# Designing a helical minibinder against an Aeromicrobium DUF4180 protein

How can a binder cover a small nonpolar patch while also satisfying the charges around it? This was the problem posed by a site on the DUF4180 domain-containing protein from Aeromicrobium. Isoleucine, tyrosine and glycines offered a surface to pack against, bordered by both acidic and basic side chains.

Target sequence: MTDEHVVTVYGTPVMVCAPDGLPLDTDGAATELVGEAIGQRAEIVVVPTERLTDDFFDLGTGTADVFAQKFGTYRMRLAVVGDIAQRVAGSDRLAEWVDASNRGQSLWFCPTFDDFQARLDRRRPTPPM

Starting minibinder, 74 residues long: SPNLSPSEREEEREKREFRKEIMKPVDKAFNIVMELVAILNELGGGKSPRIRRGLEILDRIAEGLLEFIMILFN

All structures and binding outcomes described here were computed, and none was measured.

In the starting model, the binder's first helix placed M23 against target T31, D27 against target K70 and Y74, F30 over target T73 and Y74, and N31 at target T73. From its second helix, L66, I69, M70 and F73 covered the region around target G35 and I38. Each mutant was compared with its parent sequence, the best design up to that point.

## R9I/K20R

R9I/K20R was expected to leave binding essentially as it was. Neither arginine nor isoleucine at binder position 9 made steady contact with the target. Further along the first helix, K20 had only grazed target E32, whereas R20 formed a salt bridge with it and a hydrogen bond to the backbone of target D27. These additions brought no evident advantage, and neither mutation was kept.

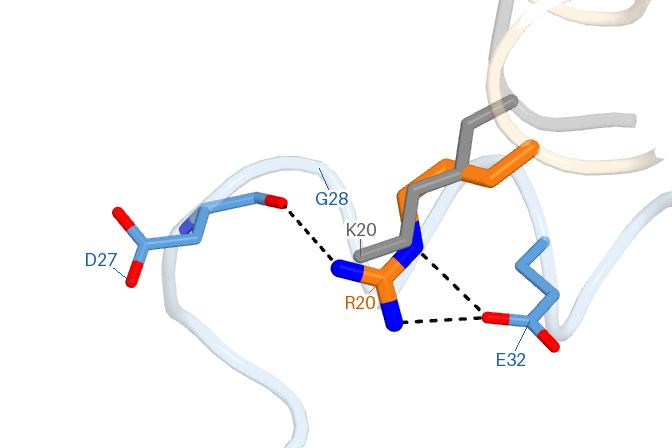
K20R near target D27, G28 and E32, with the old side chain in gray, the new one in orange and target residues in blue. Dashes in these pictures mark polar contacts in a single prediction; the text counts only contacts that most of the models share.

## K20A

Mutant K20A behaved in the predictions much like the parent sequence. Alanine traded a glancing contact with target E32 for one with target T31. Among other adjustments, binder R19 formed a salt bridge with target E32, and binder M70 left target R41. The lysine therefore seemed dispensable, and the starting design remained the parent.

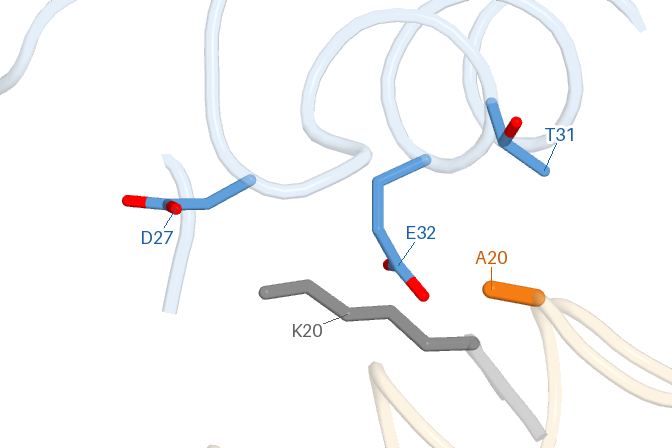
K20A beside target D27, T31 and E32.

## M70D

With M70D adopted, the target was predicted to be held far more tightly. Methionine on the binder's second helix had rested against target I38 and R41, but the shorter, charged aspartate had no steady partner. The binder shifted: its F73 lost contact with target E36, while its R16 gained salt bridges to target E4 and E36.

Aspartate's own contacts could not explain the gain, which may have come from this repositioning. M70D entered the parent sequence.

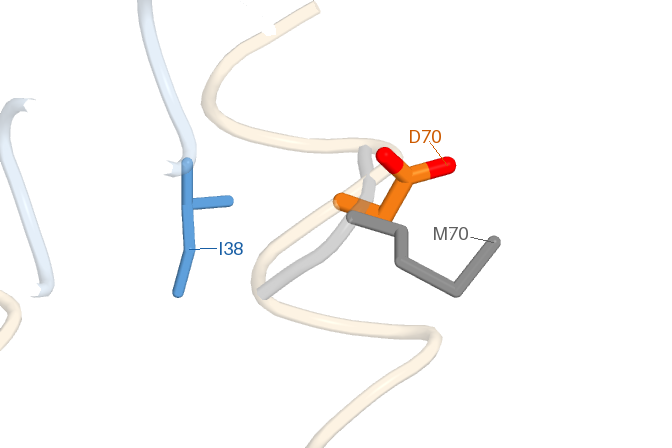
M70D near target I38, with the old binder superimposed on the new pose.

## R16H/R19H

R16H/R19H was expected to weaken binding greatly. Both first-helix arginines had formed salt bridges with target E36, with R16 also reaching target E4 and R19 lying against target G39. The histidines, shorter and mostly neutral, made no lasting contacts, and the binder sat differently. Losing the charge pairs was a plausible cause, and the mutant was discarded.

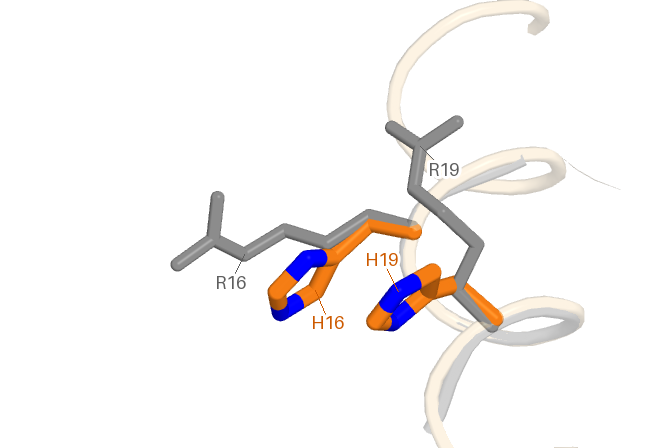
R16H/R19H, with the old binder overlaid on the new pose and no target residue near enough to draw.

## F30Y

Mutant F30Y was modelled as a severely compromised binder. Phenylalanine on the first helix had covered target T73 and Y74, whereas tyrosine lay against target R75 in a different binding arrangement. Burying a hydroxyl group without a partner is costly, which may have disfavored the original fit. The parent sequence was unchanged.

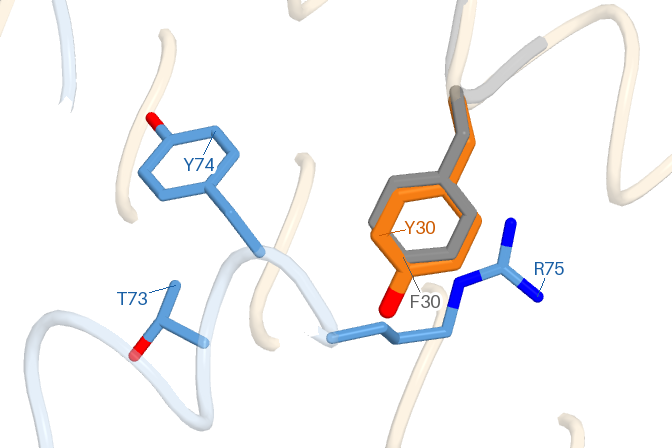
F30Y with target T73, Y74 and R75, the old binder being overlaid on the new pose.

## R19K

Had R19K been adopted, the predicted hold on the target would have been far weaker. Binder R19 had paired with target E36 and leaned on target G39, but the lysine mutant could not be placed reliably. Since both residues are positive, arginine's reach or its flat guanidinium group probably mattered beyond charge alone. R19 stayed.

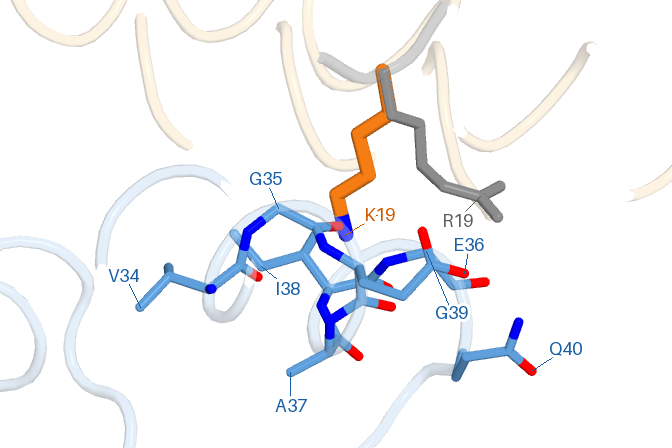
R19K superimposed on the parent's pose, near target G35, E36, G39 and their neighbors.

## R19E/F73E

R19E/F73E was expected to impair binding severely. Binder R19 lost its contacts with target E36 and G39, and the second helix lost the aromatic ring that covered target G35, I38 and G39. Neither glutamate found a steady partner in the altered pose. Repulsion from target E36 and lost nonpolar packing were both reasonable explanations, but could not be separated. Neither mutation was kept.

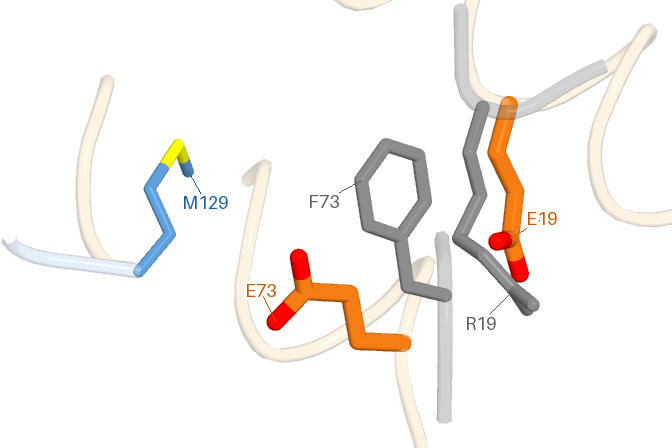
R19E/F73E with target M129, the old binder being superimposed on the new pose.

## D27L

Mutant D27L emerged from the calculations as a much poorer binder. On the first helix, binder D27 had formed hydrogen bonds with target T31 and Y74 and a salt bridge with target K70. Leucine has a similar branched shape but can make none of these bonds, a likely reason that no dependable pose was found. Aspartate was retained.

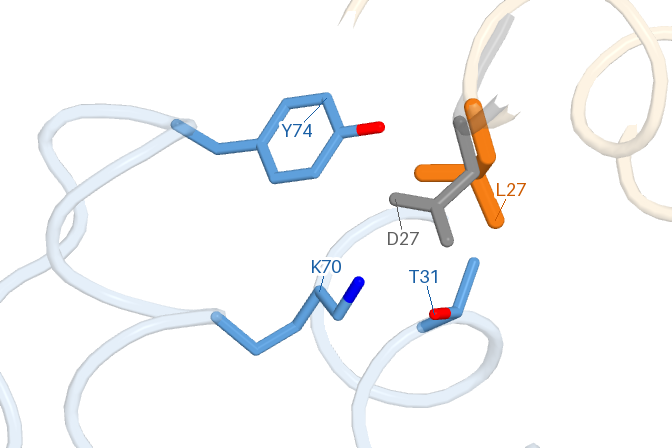
D27L placed on the parent's pose, among target T31, K70 and Y74.

## R16H

With R16H alone, the target was predicted to be held more weakly. Histidine replaced the salt bridges to target E4 and E36 with a hydrogen bond to E36, while binder R13 settled against target M1. The penalty was milder than for R16H/R19H, suggesting that binder R19 made its own contribution. The parent sequence kept both arginines.

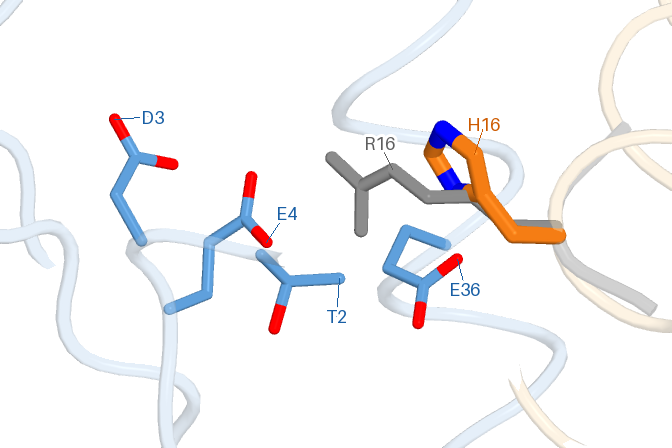
R16H beside target T2, D3, E4 and E36.

## F30M

F30M was expected to improve binding. Methionine lay against target T73 and Y74, just as phenylalanine had, so the contacts alone did not explain the gain. Taken with F30Y, the result suggested that a flexible nonpolar chain fitted here better than a rigid ring, especially a hydroxylated one. F30M joined M70D in the parent sequence.

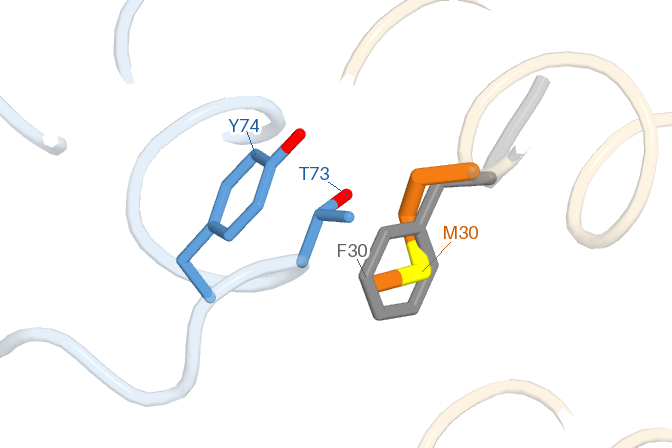
F30M against target T73 and Y74.

## M23T/D27I

Mutant M23T/D27I behaved computationally as a badly compromised binder, with no reliable placement on the target. Binder M23 had spanned target T31, G35 and Y74, next to the polar bonds of binder D27. Threonine offered less reach and isoleucine no polar group, and both are beta-branched, which can destabilize a helix. The result echoed D27L, leaving the share due to M23T unknown. Both mutations were dropped.

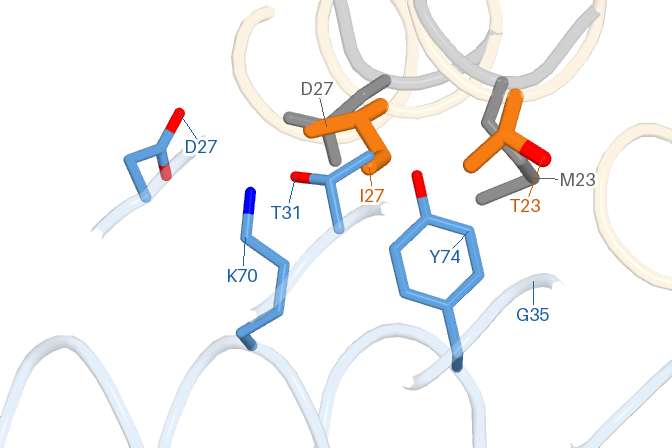
M23T/D27I overlaid on the parent's pose, with target D27, T31, G35, K70 and Y74.

## A62Q/I69L

Adopting A62Q/I69L gave a tighter predicted hold on the target. On the second helix, A62 had lacked a steady contact, whereas Q62 formed hydrogen bonds with target R75 and the backbone of target T73. L69 retained isoleucine's packing against target I38 and Y74. Elsewhere, binder M34 met target T73, and binder D70 gained a salt bridge to target R41.

Glutamine's reach offered an appealing explanation, but neither mutation was tested alone. Both were carried into the parent sequence.

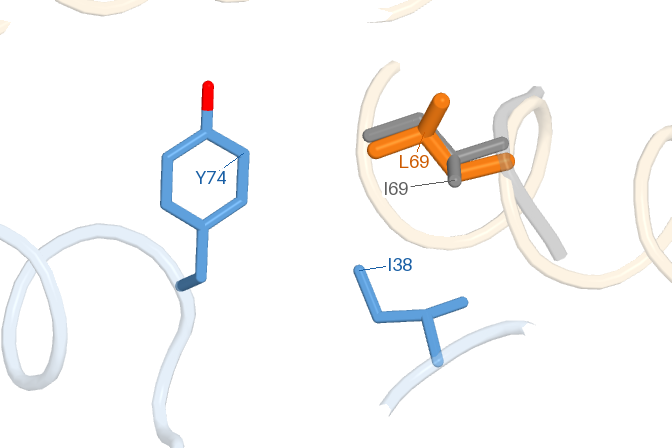
I69L beside target I38 and Y74.

## M23Q/D70K

M23Q/D70K was expected to weaken binding sharply. Glutamine introduced an amide where binder M23 had packed against target T31, G35 and Y74, and lysine reversed the charge that had paired with target R41. With no trustworthy pose for the mutant, neither change could be singled out, and both were set aside.

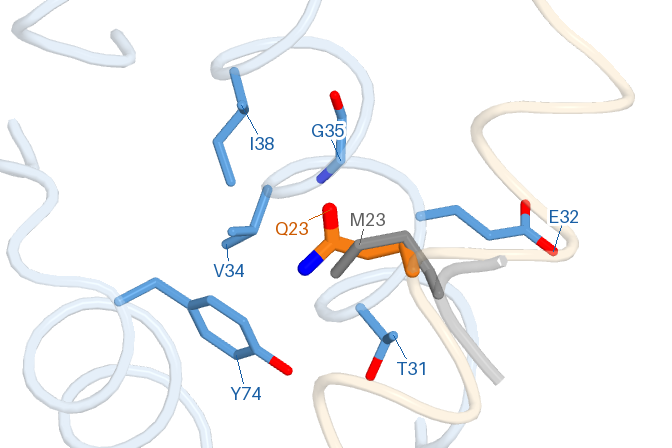
M23Q placed on the parent's pose, near target T31, E32, V34, G35, I38 and Y74.

## D27N

Mutant D27N was modelled as roughly equivalent to the parent sequence. Asparagine preserved the hydrogen bonds to target T31 and Y74 and replaced the salt bridge to target K70 with a hydrogen bond. Set beside the leucine and isoleucine mutants, this implied that binder position 27 needed hydrogen bonding more than negative charge. The parent kept D27.

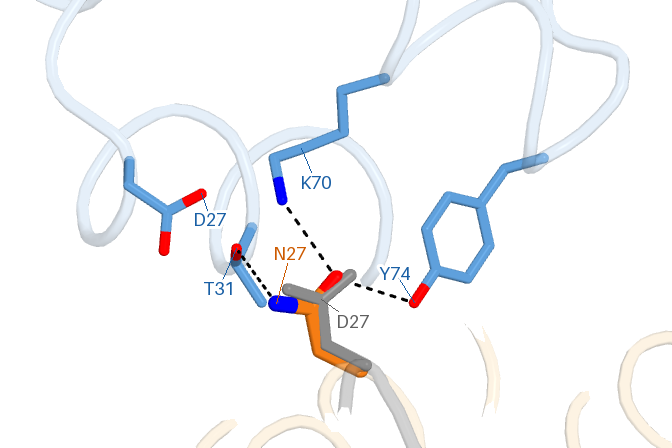
Binder mutation D27N among target D27, T31, K70 and Y74.

## Q62R/D70R

Had Q62R/D70R been adopted, the target would have been held about as tightly, according to the predictions. Binder R62 kept the hydrogen bond to the backbone of target T73 but brought a positive charge close to target R75. Binder R70 lost the salt bridge to target R41 and only brushed target I38. Binder N74 also lost a backbone hydrogen bond to target I38, while binder R19 gained packing against target E36.

These contacts did not readily explain the tolerance, although an acid at position 70 was apparently not essential. The parent sequence stood.

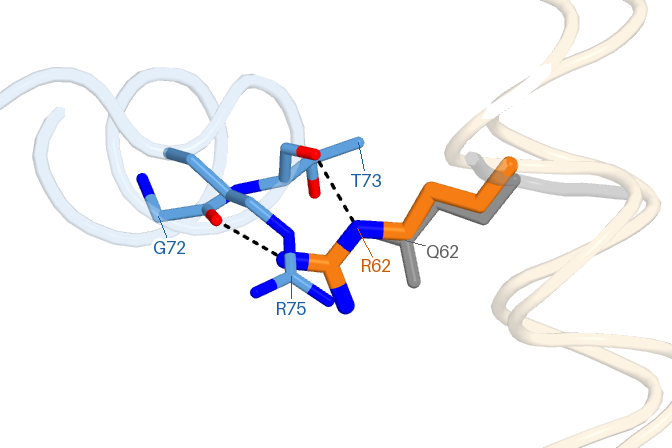
Q62R near target G72, T73 and R75.

## E63D

E63D was expected to make little difference to binding. On the second helix, the shorter acid kept glutamate's salt bridge to target R75 but no longer packed against it. Binder Q62 took up packing there, perhaps compensating. The mutation was not carried forward.

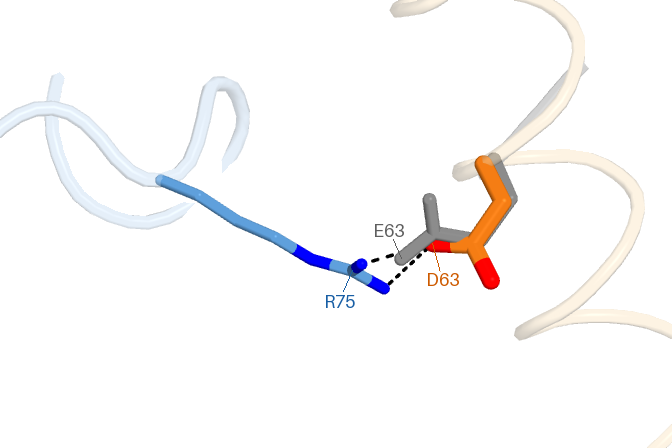
E63D beside target R75.

## L66E/F73A

Mutant L66E/F73A behaved in the models as a far weaker binder. Binder L66 had packed against target Y74 and R75, whereas glutamate made only a salt bridge to R75. Alanine touched target R41 instead of covering target G35, I38 and G39. Binder E63 lost its salt bridge to target R75, and binder N74 its contacts with target I38 and R41. The new charge pair apparently could not repay these combined losses, and the mutant was rejected.

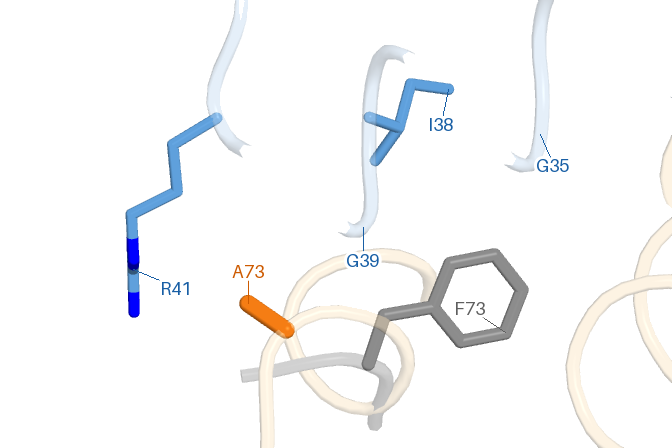
F73A with target G35, I38, G39 and R41.

## R13T

With R13T in place, the target was predicted to be held about equally tightly. Binder R13, on the first helix, had only skimmed target M1, and threonine made no steady contact. Binder Q62 gained packing against target R75. Position 13 appeared peripheral, and the parent sequence was retained.

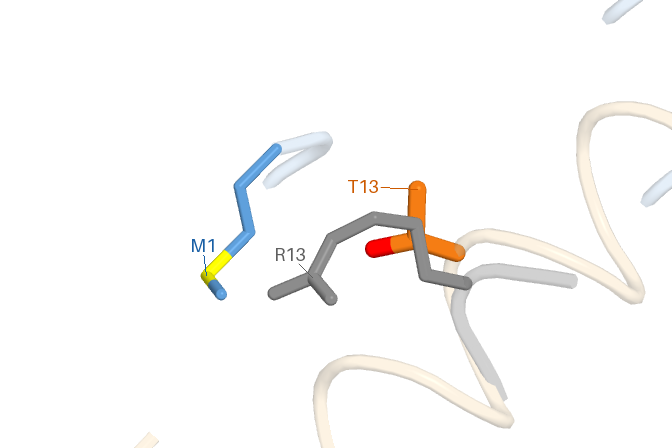
R13T near target M1.

## The resulting design

The best design in the series carried F30M/A62Q/I69L/M70D. Its interface was modelled with confidence, and its predicted binding was far better than that of the start.

Its sequence: SPNLSPSEREEEREKREFRKEIMKPVDKAMNIVMELVAILNELGGGKSPRIRRGLEILDRIQEGLLEFLDILFN

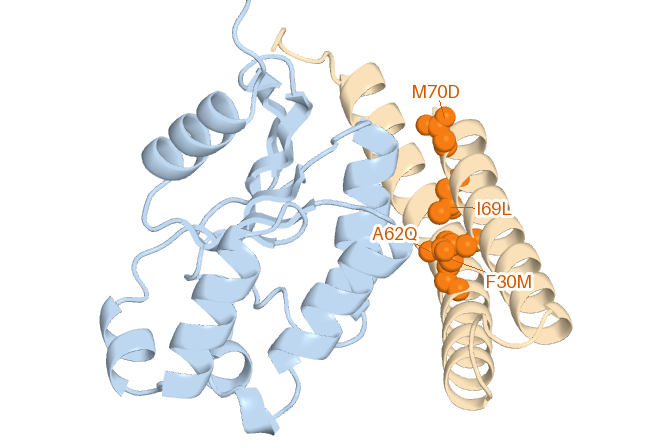
The whole complex, with the target in pale blue, the binder in pale orange and the F30M/A62Q/I69L/M70D side chains as orange spheres.

## What this target wanted from a binder

The predictions favored a nonpolar center, with binder M23, M30, L66, L69 and F73 covering the surface around target G35, I38, G39 and Y74. At position 30, methionine was preferred to phenylalanine, and tyrosine was strongly disfavored. Polar or small replacements at positions 23, 66 and 73 looked best avoided, although that evidence came only from double mutants.

Around this center, the predictions favored arginines at binder positions 16 and 19, facing the acidic patch of target E4 and E36. Histidine at 16 and even lysine at 19 were poor substitutes. Position 27 called for a hydrogen-bonding side chain, aspartate or asparagine, toward target T31, K70 and Y74, and nonpolar residues there were best avoided.

Near target T73 and R75, the models supported either acid at binder position 63 and a long polar residue at 62, the latter tested only alongside L69. Aspartate was strongly favored over methionine at binder position 70, possibly because of how the binder then sat. Positions 9, 13 and 20 tolerated the substitutions tried.